# Reworking an antibody Fv against the toxin RelE

Our target was the addiction module toxin RelE, from Pseudomonadota: MARVEWTKHALKQLKSIPGNYRKAISEKISMLQRYPALVANLDIKKMAGGEGEFRMRVGDYRVIYRIENGEPVVITIQRIARRTSTTY

Our starting Fv was: VH: QVQLQQPGAELVRPGASVKLSCKASGYTFDAYAMNWFKQRPDQGLEWIGRIETDDGDTHYNQKFKDKAILTVDRSSSTAYMQLSSLTSEDSAVYYCTREDLWINSLDALEYWGQGTSVTVSS VL: DVVMTQTPLSLPVSLGDQASISCRSSQTLVNSYGDTVLHWYLQKPGQSPKLLIYKVSNRYSGVPDRFSGSGSGTDFTLKISRVEAEDLGVYFCSQFLKAPLTFGGGTKLEIK

Predicted starting complex, target first:
């Protein structure tokens, strides 16, 4: 299983999210920790720009992370963003 | 410090195109969106559209869908707006402004560039 | 489109006066989170708009407490308790509930 690390910034962001959404994000990160298993069930894209970052959508939230291959594989949660409430 | 740098002025000819820049600094470019506005003294502020930098997703005001094209260059942290087929109606000040997607967002636009004054004249 | 209507278009005042600016929206501005997405901006000559009040009544960081916002439904008000010279400029209300994002036509606060 991959080791999940959190930046201080991302952890602070998680704590400010309402409890029901925080639980949903944590569950999806637990699925991500089983990399490469279960990844097909997650809404993931590689972000543009070649920085090696990925985006996982959980409802209105996006979890931005990096993967470093090794023993163990390390997944670092960089930040969490929310889509604007504006209807486009 | 969050900064959005825009050129002060552009003088262009009718029928031409112009590509306006908005160079961002002081924040993580790919976690936000950039909005663009047009301001003429007699028309107030008009929303042109927005671009999300993480996947290039765009939303346009239908009024501007055939006038403006929004792009980003992540390597330079710069957002661009290309205006085409310029007429005197396109003479205005154009602003870029950062949309904060951060948790506990104000749902407001708090950081604005200083604006680029575009003058379309023969 | 959501239409934002401001009155008055011009508001001449003496320094130290109270000023009141009205904004009406063509529909309610409440989003799915229960927030009313109505904001006030001040634009001074030669400058970009500056955020003053977000979500009806919340003062943005650094905004003096002589500015207050109120309202509900489709009717909103910005008040300045004692106008100072630095308050002169054009005030805009705005809605960011739905695209296209729209602003009111502006209210110019100026000296009598």
């Amino acid at each position: 299983m991959a080791r999940v690390e959190w930046t201080k910034h991302a952890l602070k962001q998680l704590k400010s999210i309402p409890g029901n959404y925080r639980k949903a994000i944590s569950e999806k990160i637990s699925m991500l920790q089983r990399y490469p298993a279960l990844v097909a069930n997650l809404d993931i894209k590689k972000m543009a720009g070649g920085e090696g970052e990925f985006r996982m959508r959980v409802g209105d939230y996006r979890v931005i992370y990096r993967i470093e291959n090794g023993e163990p594989v390390v997944i670092t949660i960089q930040r969490i963003a929310r889509r604007t409430s504006t209807t486009y | 410090q969050v900064q959005l740098q825009q050129p002060g002025a552009e003088l262009v000819r009718p029928g031409a195109s112009v590509k306006l820049s908005c160079k961002a600094s002081g924040y993580t470019f790919d976690a936000y969106a950039m909005n663009w506005f047009k301001q003429r003294p007699d028309q107030g502020l008009e929303w042109i559209g927005r671009i999300e930098t993480d996947d290039g997703d765009t939303h346009y005001n239908q009024k501007f869908k055939d006038k403006a094209i929004l792009t980003v260059d992540r390597s330079s942290s710069t957002a661009y707006m290309q205006l085409s087929s310029l007429t005197s109606e396109d003479s205005a000040v154009y602003y870029c402004t950062r949309e904060d997607l951060w948790i506990n967002s104000l749902d407001a636009l708090e950081y604005w560039g200083q604006g680029t004054s575009v003058t379309v004249s023969s | 489109d959501v239409v934002m209507t401001q009155t008055p278009l011009s508001l001449p005042v003496s320094l130290g006066d109270q000023a009141s600016i009205s904004c009406r929206s063509s529909q309610t501005l409440v989003n799915s989170y229960g927030d009313t997405v109505l904001h006030w901006y001040l634009q001074k000559p030669g400058q970009s708009p500056k955020l003053l009040i977000y979500k009806v009544s919340n003062r943005y960081s650094g905004v003096p407490d002589r500015f207050s916002g109120s309202g509900s439904g489709t009717d909103f008000t910005l008040k300045i308790s004692r106008v100072e010279a630095e308050d002169l400029g054009v005030y805009f209300c705005s809605q960011f509930l739905k695209a296209p994002l729209t602003f009111g036509g502006g209210t110019k606060l100026e000296i009598k």

The Fv sat across a site rich in arginine. Its VH CDR-H2 faced RelE's Arg57, Arg62 and Arg83, while CDR-H3 lay along the strand from Arg79 to Arg82 and reached Gln13 on a helix. VL met the tail, which ends at Tyr88.

Every structure and every effect on binding here was computed, and none was measured. Numbering runs sequentially along each chain. Antibody residues carry VH or VL, all others belong to RelE, and "the parent" means the best design so far.

## 1. VH D30N + VH D107S

We began with two aspartates. VH Asp30, in CDR-H1, rested against Met47, and VH Asp107, in CDR-H3, grazed Arg82, Thr84 and Ser85. Together, the mutations decreased predicted affinity. No reliable pose emerged, perhaps because losing negative charge weakened attraction to this basic surface.

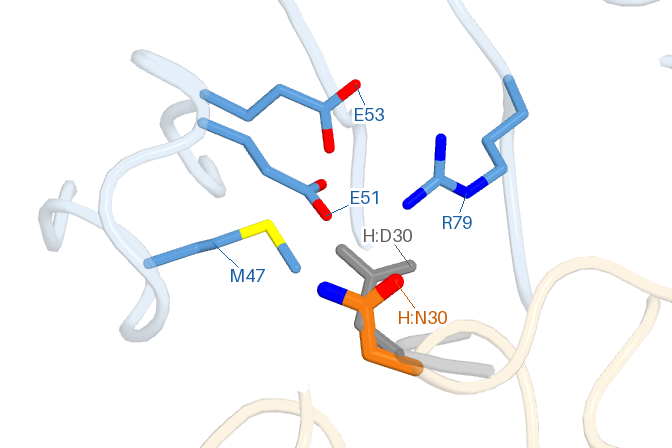
VH D30N overlaid on the parent's pose near Met47 and Arg79, with the old side chain gray, the new orange and RelE's residues blue. Each close-up shows one of several predicted models, with close polar atoms joined by dashes; the text goes by what most predictions agree on, which may be fewer bonds.

## 2. VH D30Y + VH L101V + VL F96Y

VH Asp30 touched Met47, VH Leu101 in CDR-H3 paired its backbone with Arg82 and leaned on Arg83, and the backbone of VL Phe96 in CDR-L3 bonded to Thr86. The computed effect was unfavorable for binding. The Fv could not be placed with confidence, so the contacts offered no explanation.

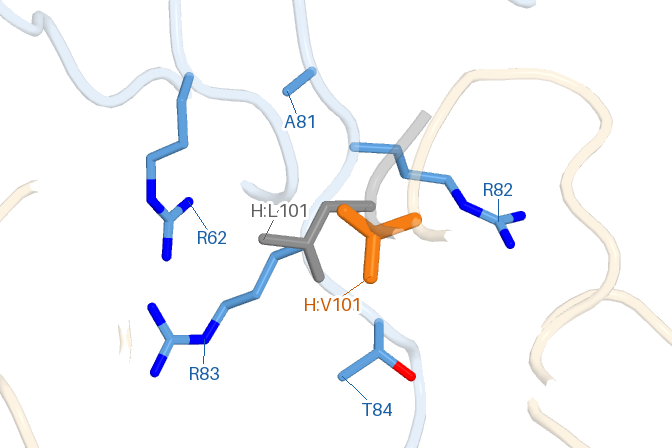
VH L101V beside Arg82, Arg83 and Thr84.

## 3. VH R50Y + VH E99D + VH D107N

VH Arg50, in CDR-H2, hydrogen-bonded to Tyr88 and lay near the like-charged Arg83. In CDR-H3, VH Glu99 rested on Thr84, with VH Asp107 skimming that stretch. The mutant's predicted affinity decreased. Its pose was uncertain, and any relief from repulsion apparently failed to offset the other changes.

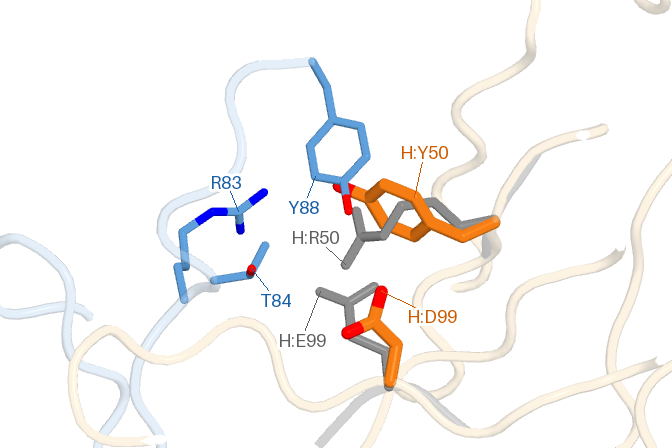
VH R50Y + VH E99D overlaid on the parent's pose near Arg83, Thr84 and Tyr88.

## 4. VH W102D + VH S105T + VL F96G

In CDR-H3, VH Trp102 lay against Arg79, while VH Ser105 had no lasting partner. VL Phe96 held Thr86 through its backbone. The model called this a probably worse binder. An acid beside Arg79 sounded plausible, but without a dependable pose we could not tell which mutation hurt.

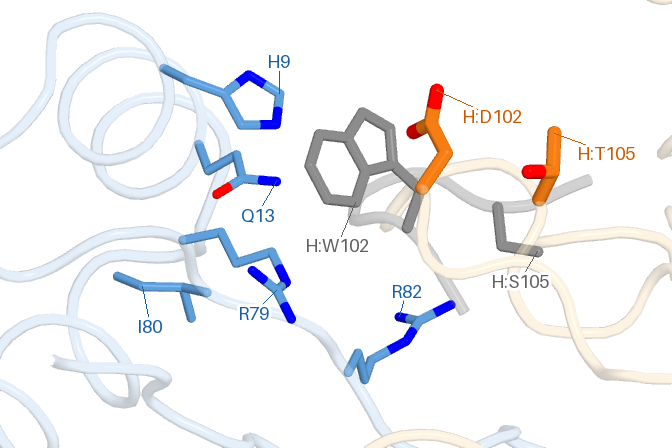
VH W102D + VH S105T near His9, Gln13, Arg79 and Arg82.

## 5. VH E52G + VH T58Y + VH W102E

In CDR-H2, VH Glu52 formed salt bridges with Arg62 and Arg83, and VH Thr58 made no steady contact. VH Trp102 again started against Arg79. Relative to the parent, the mutant was predicted to be a far better binder, and it became the new parent.

VH Glu102 formed a salt bridge with Arg79 and hydrogen bonds with His9 and Gln13. Glutamate's extra reach over aspartate may have let it link strand and helix. VH Gly52 and VH Tyr58 had no steady partners, but VH Arg50 gained a bond to the Arg83 backbone, so the credit could not be separated.

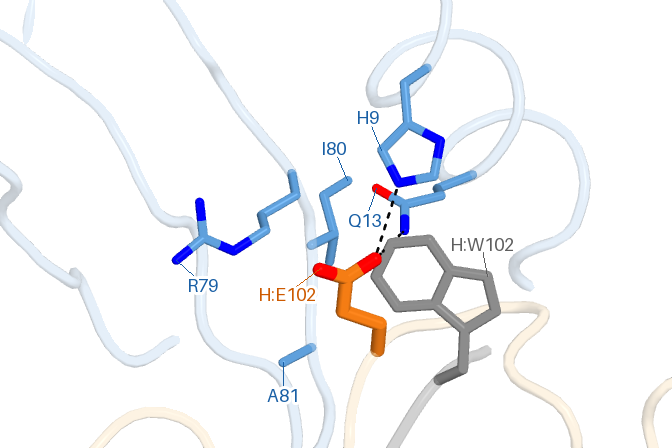
VH W102E among His9, Gln13 and Arg79.

## 6. VH I103E + VL F96W

VH Ile103, in CDR-H3, nestled among Gln13, Ile17, Tyr61 and Ile80 through Arg82, pairing its backbone with Ile80. VL Phe96 now lay against Ser85 and Thr86. These changes sharply decreased predicted affinity. No convincing pose remained, and burying a carboxylate in that largely nonpolar pocket was a likely cost.

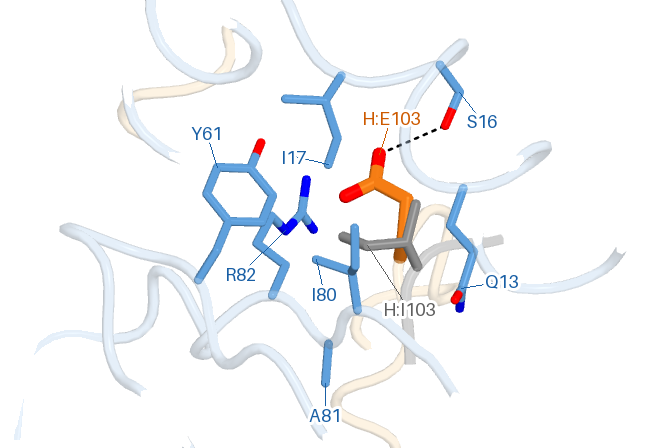
VH I103E beside Gln13, Ile17, Tyr61 and Ile80.

## 7. VH D54F + VL F96G

VH Asp54, in CDR-H2, made a salt bridge with Arg55 and a backbone hydrogen bond to Lys45. VL Phe96 covered Ser85 and Thr86. The computed effect was strongly unfavorable. The pose was unresolved, though phenylalanine could not have preserved that charge pairing.

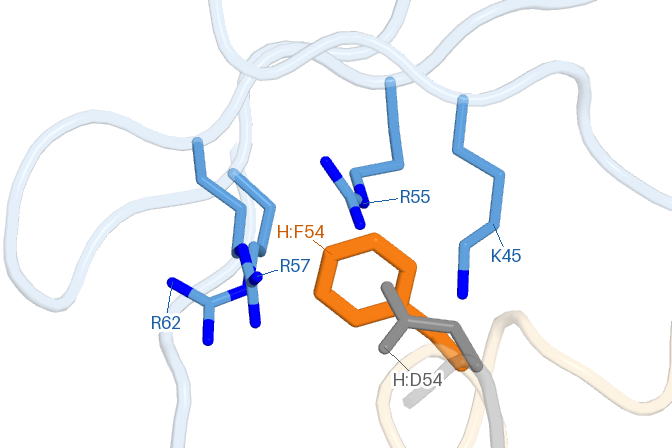
VH D54F overlaid on the parent's pose near Lys45, Arg55 and Arg62.

## 8. VH L101Q + VH I103Q + VL L97Y

VH Leu101 paired with the Arg82 backbone and touched Arg83 and Thr84, VH Ile103 filled its pocket, and VL Leu97 in CDR-L3 paired with the Thr87 backbone. Predicted affinity fell steeply.

The pose shifted. VH Gln101 only brushed Ala81, and VH Gln103 kept only Gln13, while VL Tyr97 retained its backbone bond. Polar side chains probably seated CDR-H3 poorly against the strand.

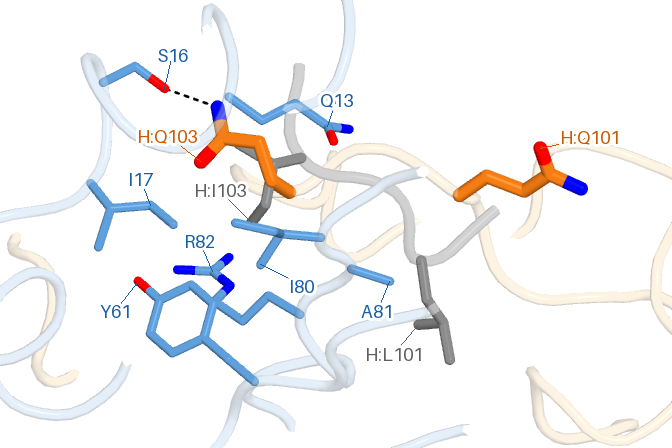
VH L101Q + VH I103Q near Gln13, Ile17, Ile80 and Arg82.

## 9. VL Y33R + VL A99G + VL L101V

VL Tyr33, in CDR-L1, touched Ser16 and hydrogen-bonded to Tyr61. In CDR-L3, VL Ala99 paired with the Thr87 backbone and touched Tyr88, and VL Leu101 rested on Thr86. The model judged this a probably better binder, and we carried all three mutations forward.

VL Arg33 sat near the like-charged Arg82, VL Gly99 kept the backbone bond, and VL Val101 scarcely reached Thr86. VH Trp47, in the framework, regained an earlier contact with Tyr88. Smaller side chains may have let the tail settle, but the contacts did not really explain the gain.

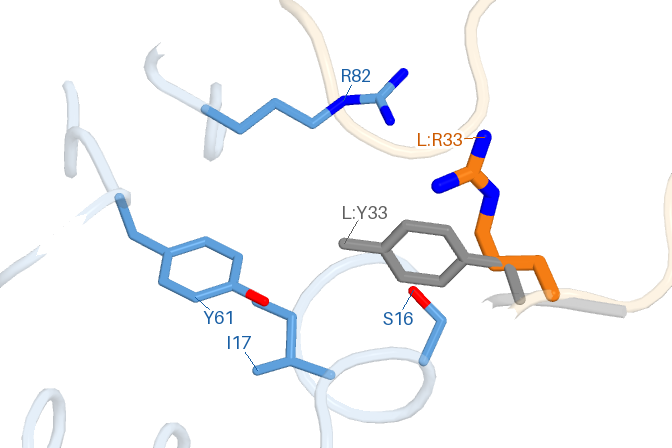
VL Y33R near Ser16, Tyr61 and Arg82.

## 10. VH D30G + VH A31G + VL L97Y

VH Asp30 lay against Met47 and Ala48, bonding to the latter's backbone. VH Ala31 grazed Met47 and Arg79, and VL Leu97 paired with Thr87. The mutant was predicted to be a far poorer binder than the parent.

VH Gly30 lost its hold, VH Gly31 only brushed Arg62, and VH Asp54 lost its bridges to Lys45 and Arg55. VL Tyr97 kept its backbone bond. Adjacent glycines may have loosened CDR-H1 and unsettled its neighbor.

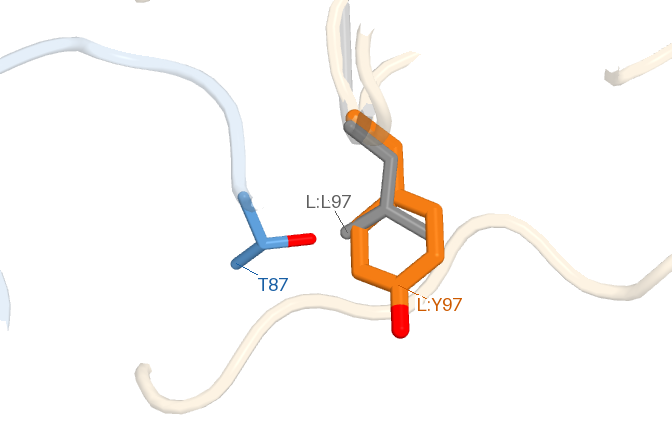
VL L97Y beside Thr87, with the parent overlaid on the mutant's pose.

## 11. VH D54F + VH I103P + VL K98Q

VH Asp54 now bridged Lys45, Arg55 and Arg62, VH Ile103 occupied its pocket, and VL Lys98 in CDR-L3 skimmed Thr86 and Thr87. The changes greatly decreased predicted affinity.

VH Phe54 lay against Met47, Arg55, Arg62 and Ile64, and VL Gln98 against Thr87. VH Pro103, which has no backbone NH, lost the Ile80 pairing and the Tyr61 contact. The new packing apparently could not repay the lost salt bridges and strand pairing.

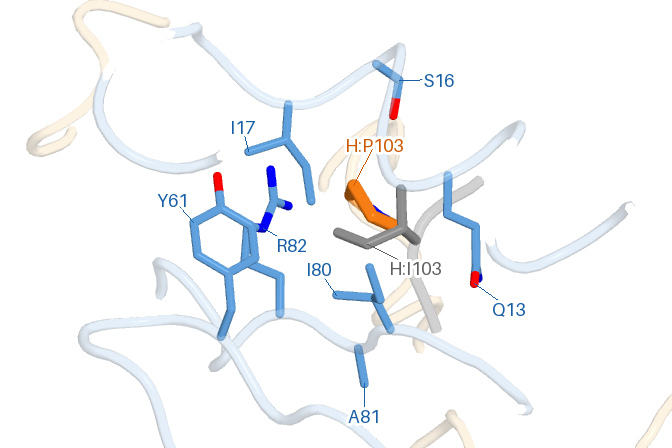
VH I103P beside Gln13, Ile17, Tyr61 and Ile80.

## 12. VH I103V + VL F96G

Once more we started from VH Ile103 between helix and strand, and VL Phe96 against Ser85 and Thr86. The computed effect was favorable for binding, and this mutant became the parent.

VH Val103 kept all of isoleucine's contacts, while VL Gly96 only grazed the tail. VH Ser105 and the backbones of VH Leu101 and VH Glu102 gained hydrogen bonds to Arg82, perhaps because the trimmed loop seated more closely. VL F96G had also appeared in two losing mutants, so its own contribution remained unclear.

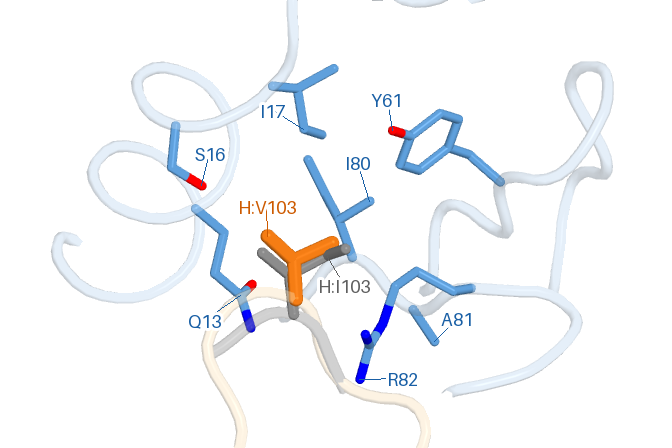
VH I103V among Gln13, Ile17, Tyr61, Ile80 and Arg82.

## 13. VH A31R + VH L106I + VH E110D

VH Ala31 lightly touched Met47, Ile64 and Arg79, while VH Leu106 and VH Glu110 in CDR-H3 had no steady partners. Predicted affinity decreased. VH Arg31 pressed against Arg79, suggesting charge repulsion. The other two positions still made no lasting contact, and VH Thr28 lost its touch on Met47.

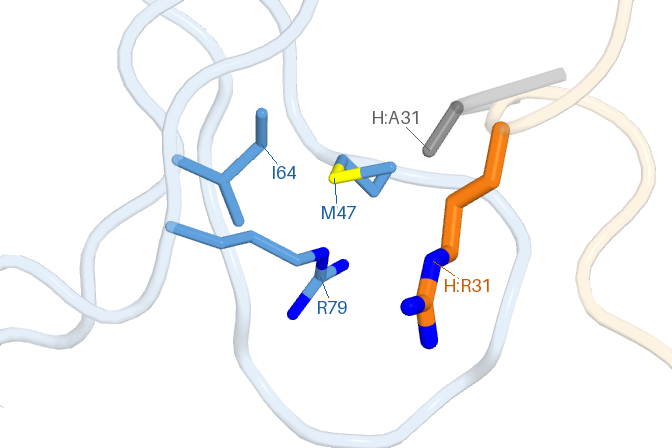
VH A31R near Met47, Ile64 and Arg79.

## 14. VH R50T + VH D57N + VH H59K

In CDR-H2, VH Arg50 bonded to the Arg83 backbone and touched Thr84 and Tyr88. VH Asp57 bridged Arg62 and Arg83, and VH His59 rested on Tyr88. The model called this a probably much worse binder. It found no trustworthy pose, plausibly because the salt bridges and the support for the tail went together.

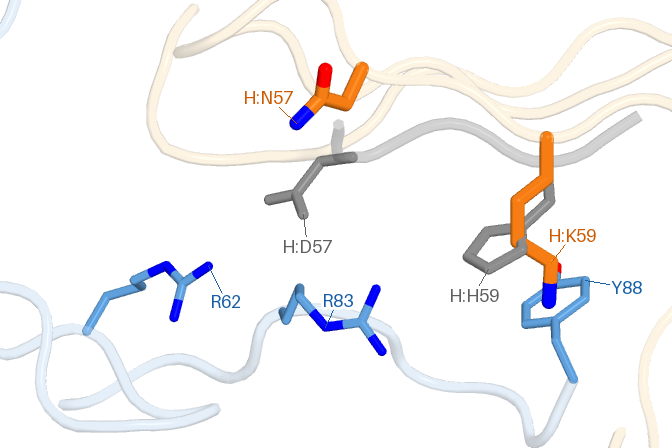
VH D57N + VH H59K overlaid on the parent's pose near Arg62, Arg83 and Tyr88.

## 15. VH D30T + VL R33W + VL K98Q

VH Asp30 held Met47 and Ala48, VL Arg33 sat near Arg82, and VL Lys98 skimmed Thr86 and Thr87. Relative to the parent, this was a far poorer predicted binder.

VH Thr30 kept Ala48 but lost Met47, and VL Gln98 changed little. VL Trp33 bonded to the Ser16 backbone and lay against Arg82, which lost several CDR-H3 contacts. The bulky ring may have crowded that arginine.

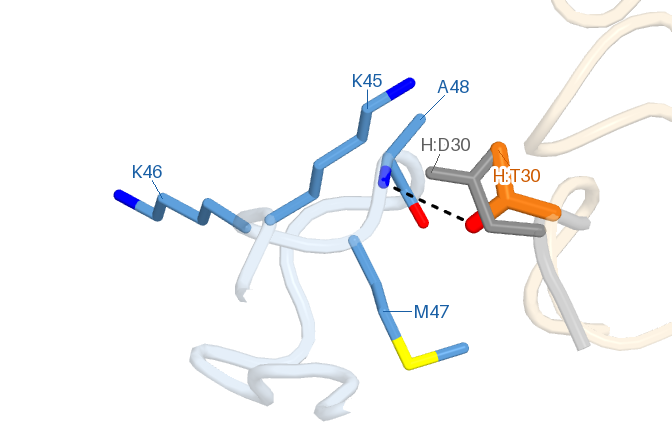
VH D30T beside Met47 and Ala48.

## 16. VH L101Y + VH D107N + VL L97E

VH Leu101 bonded to Arg82 through its backbone and touched Thr84, VH Asp107 now formed a salt bridge with Arg82, and VL Leu97 paired with Thr87. The mutations sharply decreased predicted affinity. No pose was credible, though a weakened grip on Arg82 was a reasonable suspect.

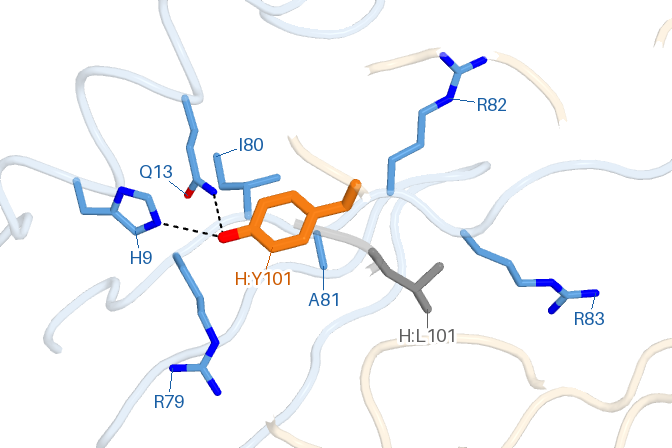
VH L101Y near Arg79, Arg82 and Arg83.

## 17. VH R50K + VH E99I + VL G96D

VH Arg50 engaged Arg83, Thr84 and Tyr88, VH Glu99 hydrogen-bonded to Ser85, and VL Gly96 grazed Ser85 and Thr86. The computed effect was unfavorable.

VH Lys50 bonded to Thr84, Thr87 and Tyr88, and VL Asp96 touched Tyr88. However, VH Ile99 lost Ser85, and VH His59 lost Tyr88. The tail seemed to have settled into a less suitable arrangement.

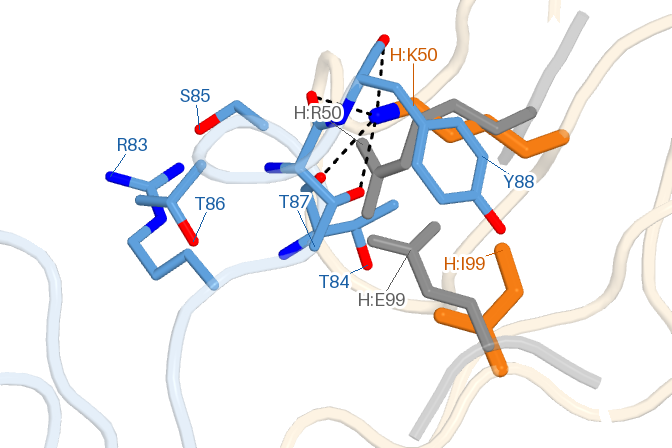
VH R50K + VH E99I along Arg83 through Tyr88.

## What RelE wanted from a binder

Mutant 12 was the best overall, carrying VH E52G + T58Y + W102E + I103V and VL Y33R + F96G + A99G + L101V. It was predicted to bind far better than the starting Fv, with a moderately confident interface.

Its sequence was: VH: QVQLQQPGAELVRPGASVKLSCKASGYTFDAYAMNWFKQRPDQGLEWIGRIGTDDGDYHYNQKFKDKAILTVDRSSSTAYMQLSSLTSEDSAVYYCTREDLEVNSLDALEYWGQGTSVTVSS VL: DVVMTQTPLSLPVSLGDQASISCRSSQTLVNSRGDTVLHWYLQKPGQSPKLLIYKVSNRYSGVPDRFSGSGSGTDFTLKISRVEAEDLGVYFCSQGLKGPVTFGGGTKLEIK

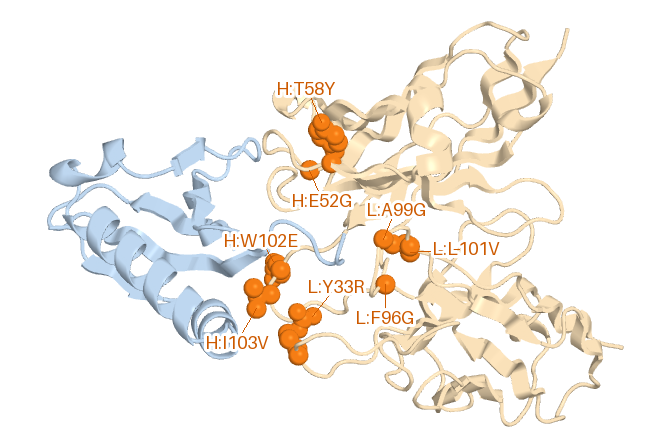
The final complex, with RelE pale blue, the Fv pale orange and side chains that differ from the start as orange spheres.

Because mutations always came in groups, the lessons were inferences. The predictions favored a CDR-H3 paired with the backbones of Ile80 and Arg82, with leucine at VH 101, glutamate at VH 102 reaching His9, Gln13 and Arg79, and a compact, branched hydrophobe at VH 103.

Around that core, they favored aspartates at VH 54, 57 and 107 facing Lys45, Arg62, Arg83 and Arg82, and at VH 30 beside Met47 and Ala48. The tail was best held by VH Arg50, VH Glu99 and VH His59, with backbone bonds from VL 97 and 99 and small side chains nearby in CDR-L3.

They disfavored polar residues or proline at VH 103, arginine at VH 31 beside Arg79, and removing those aspartates. Charge alone was an incomplete guide, since the best design had lost VH Glu52 and gained VL Arg33.